Side-chain substitutions in a minibinder for FAD:protein FMN transferase

The starting design is a 79-residue minibinder that lays its strands and nearby loops across a patch of helices and loops on its target, FAD:protein FMN transferase.

Target sequence: MGTAISLDLADDRPAAELAGLADEVFAWLRDVDARFSTYRADSEVCRFDRGELPLAGASADLRAVLERCADLWAATDGWFDAYATGGLDPSGYVKGWATQVASDRLLAAGVANHCLNAGGDVRVRGLSSTGRPWRVGIRHPWDATSTCLVLTGTDLAVATSGVYERGHHVRDPRRGAPARGLRSVTVVGADLGVADAYATAAVAMGGAGIGWLDRLAGHRHAVVTDDGRCLHSRDLPLAE

Starting binder sequence: MSEIEKKILKIISKEVSENEDKNLPAIYEDGEDSKLQIVFMKAYEDYIEAYVKDFKSKILYLVRYEDGKIKILERRKMR

The two are predicted to dock like this:
């Protein structure tokens, strides 16, 4: 993970109960970081990538993530590529996936009204504490204090990928070079992990990613180009 | 065909003949000569593309399998 996480649990339930559920979400996200970080040499991902952990001995979560990454590689015609750098890096899927899992667990625990934000990947369900649909801001890529667009809804999975991810330039897997043309991509869909991977794929495509996003069934998008243009799908659920 | 191409052809041919889901990762080992892993496969109408990791040489291969033959499209250094 290695990113800022915030939770807003808006159900009218005892504070101790909500605090316990929040603790479970943070524990889950810490566990995901411990197992899936490409920066921790003892992580499950790194051990698997070095051949030190056989697939049969890998956790069920790692096996499922690997299967999803293979599916997404195929679905994006190789533009989402967990091996783009020559080693296993599923981070374009894992953050969204882990946040989606946390949101699904909150629903199963009866927390119908929540907003989870993990480094700009946002999963919202139900209503805010004011009784209104959630508002989700898409930050300007050059000014974190300003907002490009504001989305609104009661069931949104909003994934944003920038061309720089934790100090690393997203790569074009077909050229073997840094991606260019798009500064950031936001994808809105039903599954935050899938949306996260699709946003990464579009960044990797660069300018061609805009046309690809327009043809992407079941998803909506907003992009900010390198030259500062903000474009979005017509049906994006804008607040105003 | 090079030795690595022969080994890659062997493991992909086996996986294609035995597995309905061409997108699953798999590990194949020849305990005497090499340790190869098919990490992704994608089926197209006429061919299959796959990434194959060779832990001995530390090379990740992008390969095409078509009509029982293999062609290496790309080599990447493993991280």
């Amino acid at each position: 993970m290695g990113t800022a996480i915030s939770l807003d649990l808006a159900d009218d339930r005892p504070a101790a109960e909500l605090a316990g559920l929040a603790d479970e979400v943070f524990a889950w996200l810490r566990d995901v970081d411990a197992r899936f970080s490409t920066y921790r040499a003892d992580s499950e991902v790194c051990r698997f990538d070095r051949g030190e952990l056989p697939l049969a001995g890998a956790s069920a979560d790692l096996r499922a993530v690997l299967e999803r990454c293979a599916d997404l590689w195929a679905a994006t015609d190789g533009w989402f590529d967990a091996y783009a750098t020559g080693g296993l890096d599923p981070s374009g899927y894992v953050k969204g996936w882990a946040t989606q899992v946390a949101s699904d667990r909150l629903l199963a625990a009866g927390v119908a009204n929540h907003c989870l934000n993990a480094g700009g990947d946002v999963r919202v369900r139900g209503l805010s504490s004011t009784g209104r649909p959630w508002r989700v801001g898409i930050r300007h890529p050059w000014d974190a204090t300003s907002t490009c667009l504001v989305l609104t809804g009661t069931d949104l999975a909003v994934a944003t990928s920038g061309v720089y991810e934790r100090g690393h330039h997203v790569r074009d897997p077909r050229r073997g070079a840094p991606a260019r043309g798009l500064r950031s991509v936001t994808v809105v869909g039903a599954d935050l992990g899938v949306a996260d991977a699709y946003a990464t794929a579009a960044v990797a495509m660069g300018g061609a990613g805009i046309g690809w996003l327009d043809r992407l069934a079941g998803h909506r998008h907003a992009v900010v180009t390198d030259d500062g243009r903000c474009l979005h799908s017509r049906d994006l659920p804008l607040a105003e | 065909m090079s030795e690595i191409e022969k080994k890659i052809l062997k493991i992909i041919s086996k996986e294609v003949s035995e597995n309905e889901d061409k997108n699953l990762p798999a590990i194949y080992e020849d305990g005497e000569d090499s340790k190869l892993q098919i990490v992704f496969m994608k089926a197209y109408e006429d061919y299959i593309e796959a990434y194959v990791k060779d832990f001995k040489s530390k090379i990740l291969y992008l390969v095409r399998y078509e009509d029982g033959k293999i062609k290496i499209l790309e080599r990447r250094k493993m991280r």

On the binder's first strand, F40 nestles among the target's C69, A70, W73, A82 and Y83, flanked by V39 against target Y83 and K42 against target A74. On the second, Y51 touches target W73 and hydrogen bonds to target D81, while K53 pairs with target D49. The third strand brings L60 and L62 to the target's Y83 and W73, and the fourth brings R76 to its D81.

Every structure here, and every gain, loss or tie, is a computational estimate rather than a measurement. Each candidate is made from the running best, initially the starting design, and compared with it. Substitutions always refer to the binder.

The first candidate combines A50L, R76Q and M78R, and it ranks far worse. In the starting design, A50 on the second strand only grazes target W73, and loop residue M78 only grazes target D49 and G86. Binder R76 does more, forming a salt bridge with target D81 and a hydrogen bond to the backbone of target Y83. Shorter, neutral glutamine cannot keep that bridge, which may contribute, but the substitutions are not separated and the candidate has no reliable placement on the target.

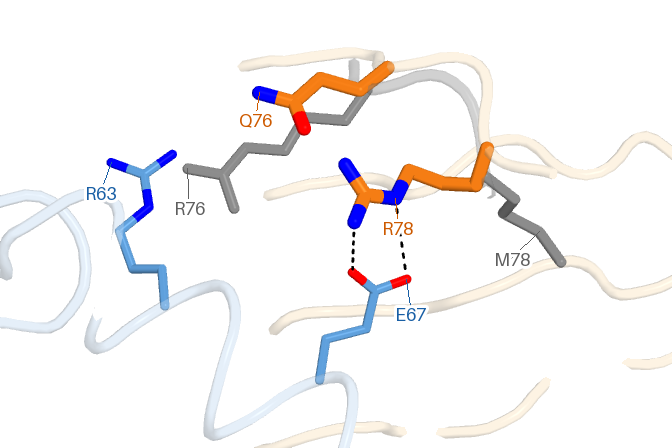
R76Q and M78R near target R63 and E67, with the old binder overlaid on the new pose, old side chains in gray, new ones in orange and target residues in blue. Dashes in these pictures mark polar contacts in a single prediction; the text counts only contacts that most of the models share.

Together, I27L, L62H and R79M are predicted to impair binding. Beforehand, loop residue I27 rests against target P54 and L55, and L62 against target W73. The binder's terminal R79 touches target G87 and hydrogen bonds to target T85 and the L88 backbone. Histidine makes a greasy contact more polar, and methionine lacks arginine's hydrogen bond donors. Either could matter, though the new pose is too uncertain to tell.

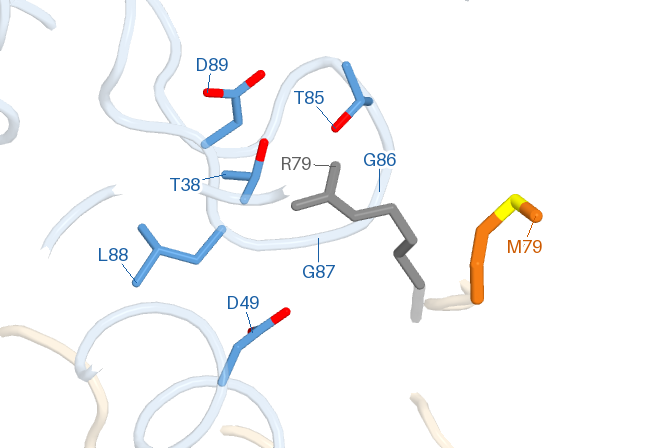
R79M beside target T85, G86, G87 and L88.

With E49V, on the second strand, computed binding stays about level. Glutamate hardly reaches target W73, whereas valine settles against its ring. The binder also shifts: Q37 gains a hydrogen bond to the target's L53 backbone, V39 meets target F48 and K42 meets target A70, while binder L24, P25 and I27 let go of target E67, L66 and P54, respectively. The gains and losses may cancel, and the substitution is not kept.

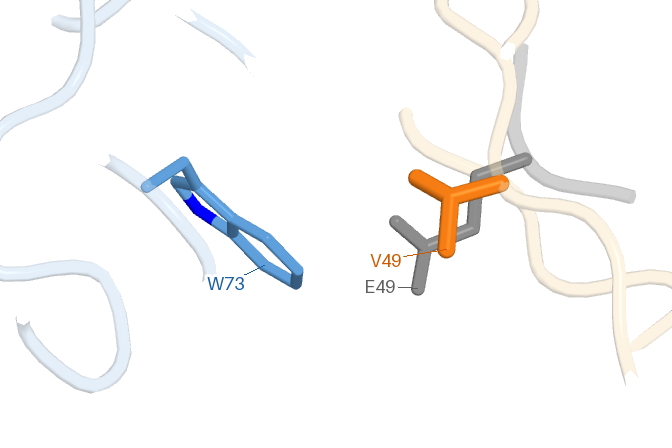
E49V and target W73, with the old binder overlaid on the new pose.

R76L alone scores far below the running best. Leucine can supply neither the salt bridge to target D81 nor the hydrogen bond to the target's Y83 backbone, and no dependable pose emerges. Position 76 clearly matters in the starting design, plausibly because arginine's reach and polar tip secure the fourth strand to this target loop.

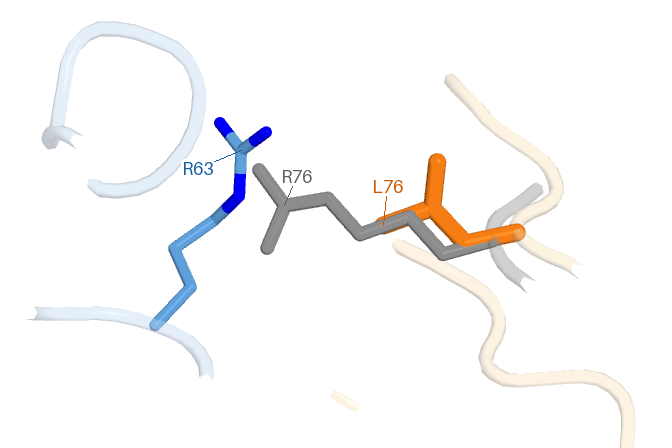
R76L and target R63, with the old binder overlaid on the new pose.

A candidate carrying I27V, F40Y and R76L underperforms in silico. Valine shortens the side chain that meets target P54 and L55, and tyrosine adds a hydroxyl to a ring in largely nonpolar surroundings near target W73 and Y83. The new contacts cannot be trusted, and because R76L is harmful by itself, the result says little about its companions.

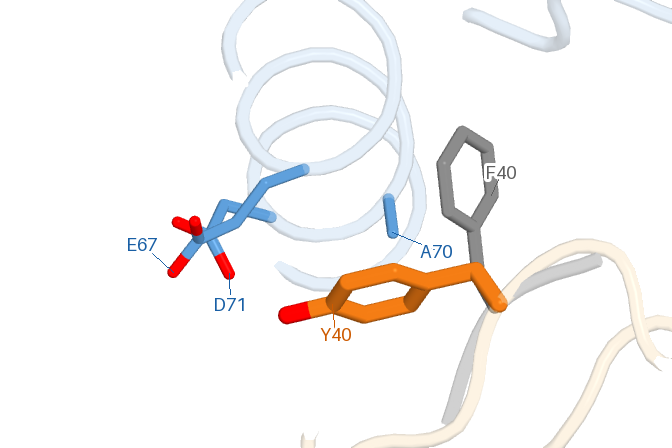
F40Y near target E67, A70 and D71, with the old binder overlaid on the new pose.

Computed binding goes down with D33N, V39L and F40A. Loop residue D33 has no lasting contact to lose, but V39 and F40 both lean on target Y83. Cutting phenylalanine back to alanine probably leaves a gap between the target's A70, W73 and Y83, although the combined changes and an unsettled pose leave the cause open.

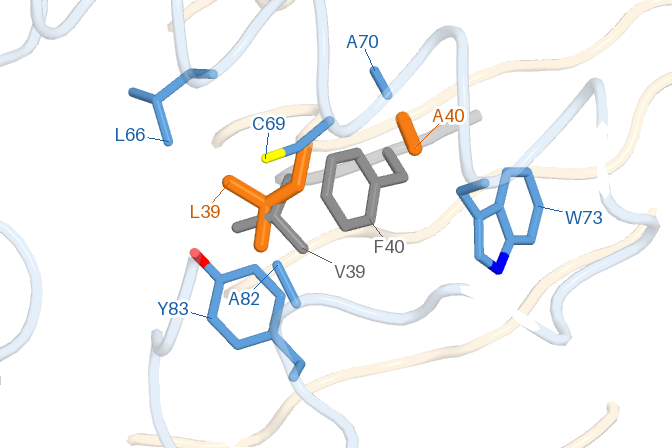
F40A and V39L among target L66, C69, A70, W73, A82 and Y83.

On its own, V39F ranks worse. Compact valine suits a strand and fits against target Y83, while the phenylalanine version finds no convincing placement. There may be too little room for a ring here. The starting design remains the running best.

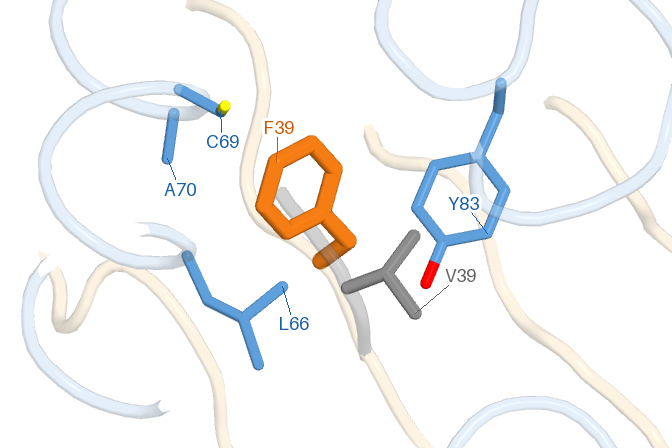
V39F with target L66, C69, A70 and Y83.

F40M, one position along, ranks far better. Methionine retains phenylalanine's contacts with target A70, W73 and Y83 and gives up those with C69 and A82. Touching more residues is therefore no guarantee of a better design. A reasonable inference is that a flexible, nonpolar chain adapts to this space more comfortably than a rigid ring, while still filling room that alanine would leave empty. This candidate becomes the running best.

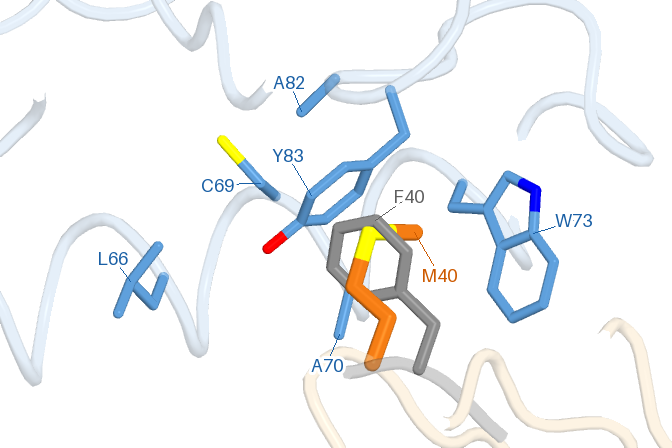
F40M among target L66, C69, A70, W73, A82 and Y83.

E15A, in the binder's first helix, is predicted to improve binding. Neither residue holds a steady contact with the target, and the differences appear in a binder loop. There, A26 now touches target E67 and hydrogen bonds to it through its own backbone, and I27 reaches target L66. Alanine favors helices and might help seat that loop indirectly, but the contacts do not show how. E15A is carried forward with F40M.

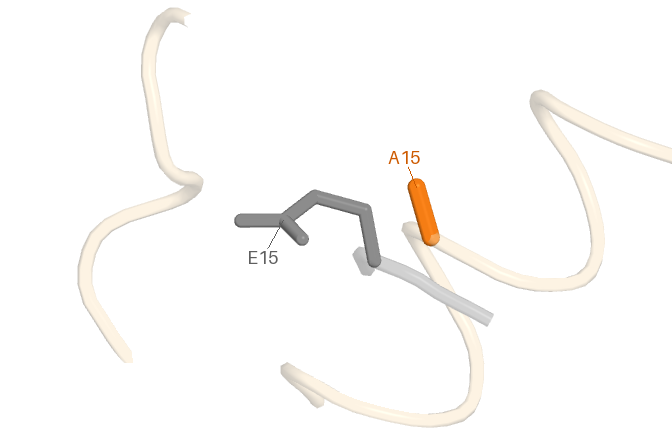
E15A, with no target residue close enough to be drawn.

The combination of I27H, K53Y and K77L sends computed binding sharply down. In the running best, I27 lies against target L55 and L66, K53 forms a salt bridge with target D49 and hydrogen bonds to its backbone, and K77 on the fourth strand just brushes target G86. Polar histidine may suit those leucines poorly, and tyrosine cannot preserve the charge pair. With no credible pose, the blame cannot be assigned, and all three are dropped.

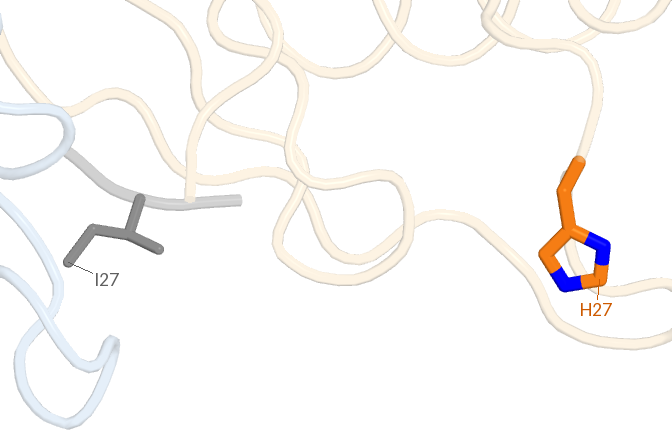
I27H, with the old binder overlaid on the new pose and no target residue near enough to be drawn.

R76W scores about the same as the running best. By this stage, R76 hydrogen bonds to the target's Y83 backbone but no longer shows the salt bridge to D81. Tryptophan trades that bond for contact with target G86, and binder K42 picks up target W73. A broad ring lying against glycine may compensate in a way that leucine and glutamine cannot, or the design may now depend less on this arginine than it did at the start. R76 stays.

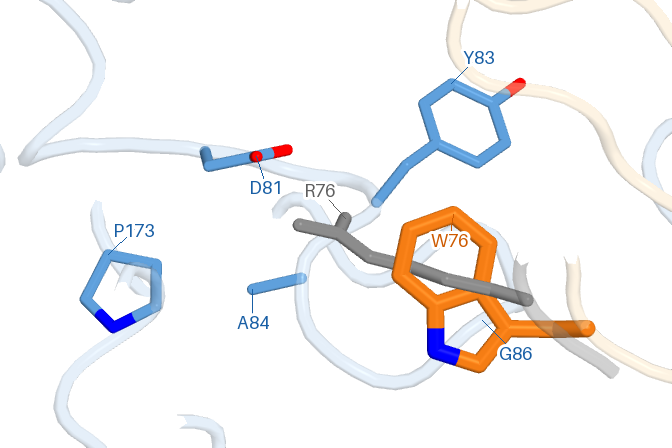
R76W with target D81, Y83, A84, G86 and P173.

K42I underperforms in silico by a wide margin. This first-strand lysine now runs along target A70 and A74 and ends in a salt bridge with target D71. Lysine seems well matched to that helix, offering a hydrocarbon stem to the alanines and a positive tip to the aspartate. Isoleucine is shorter, branched and uncharged, and the candidate cannot be placed with confidence. K42 is retained.

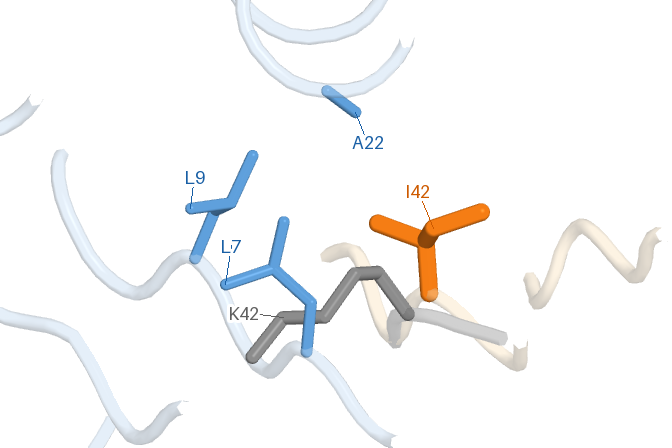
K42I near target L7, L9 and A22, with the old binder overlaid on the new pose.

The candidate with A26Y, E49M and K77H outperforms the running best in silico. Where A26 meets only target E67, tyrosine lies against both L66 and E67, and a hydrogen bond to the target's R63 backbone replaces the one to E67. Binder E49 already touches target W73 in this design, and methionine keeps that contact with a nonpolar chain. H77, like the lysine before it, only skims target G86. The tyrosine makes the most visible difference, but its contribution is not isolated. All three join the running best.

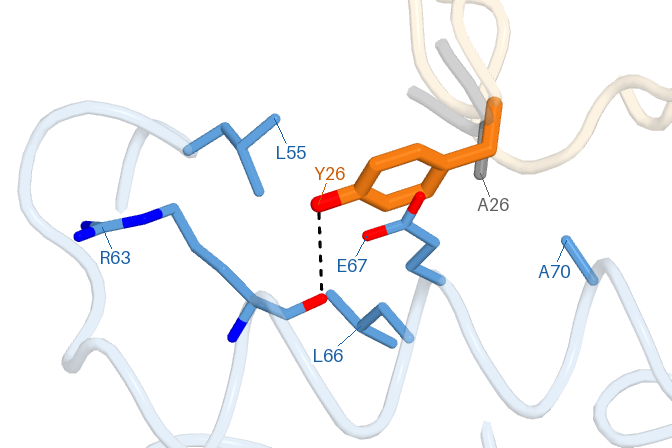
A26Y with target L55, R63, L66, E67 and A70.

Y26R scores below that design. Arginine keeps contact with target E67, reaches A70 and forms a salt bridge with D71, but it gives up target L66 and the R63 backbone bond. Elsewhere, binder I27 loses target F48 and binder K42 loses target A70. The added charge pair apparently fails to repay these losses, perhaps because arginine crowds a site that K42 already serves. Tyrosine stays.

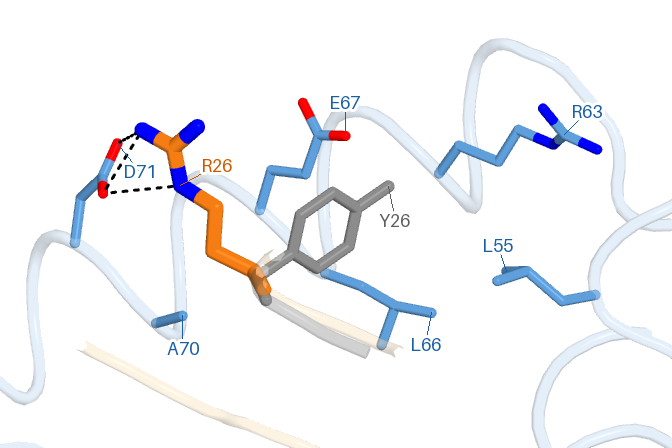
Y26R with target L55, R63, L66, E67, A70 and D71.

K53A leaves predicted binding essentially unchanged. The lysine's salt bridge and backbone hydrogen bond with target D49 both vanish, and alanine makes no steady contact in their place. The contacts alone do not explain the tie, though charge pairs near water often yield little net benefit because each partner is well solvated when apart. The substitution is not kept.

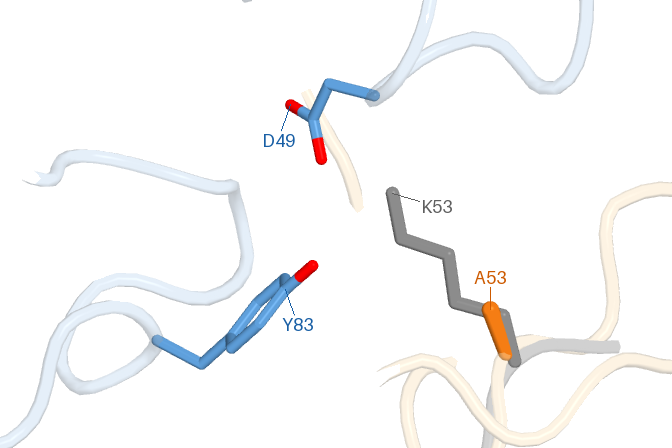
K53A with target D49 and Y83.

The best design overall carries E15A, A26Y, F40M, E49M and K77H. It ranks far better than the start, and its interface is predicted with confidence.

Final binder sequence: MSEIEKKILKIISKAVSENEDKNLPYIYEDGEDSKLQIVMMKAYEDYIMAYVKDFKSKILYLVRYEDGKIKILERRHMR

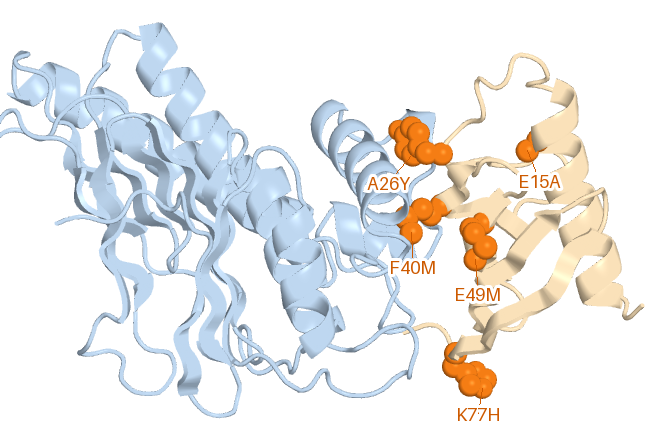
The whole final complex, with the target in pale blue, the binder in pale orange and side chains that differ from the start as orange spheres.

The predictions favor a binder that covers the target's A70, W73 and Y83 with well-fitted, mostly nonpolar side chains. The clearest preference is for flexible methionine at binder position 40, next to a compact valine at 39. Binder M49, Y51, L60 and L62 complete that surface, with Y51 also hydrogen bonding to target D81, although their individual worth is not established. Along the target helix, the predictions favor lysine at binder position 42 to reach target D71, and tyrosine at 26 to span target R63, L66 and E67. Next door, nonpolar I27 meets target F48, L55 and L66, and away from the interface, alanine is preferred to glutamate at binder position 15.

The substitutions to avoid, as computed, are a bulky ring at 39, isoleucine at 42 and arginine in place of tyrosine at 26. Position 76 accepts arginine or, in a later design, tryptophan, while leucine fares badly in the starting one. Salt bridges need judging individually: replacing binder K42 with isoleucine carries a heavy predicted cost, whereas binder K53 can give way to alanine with little effect.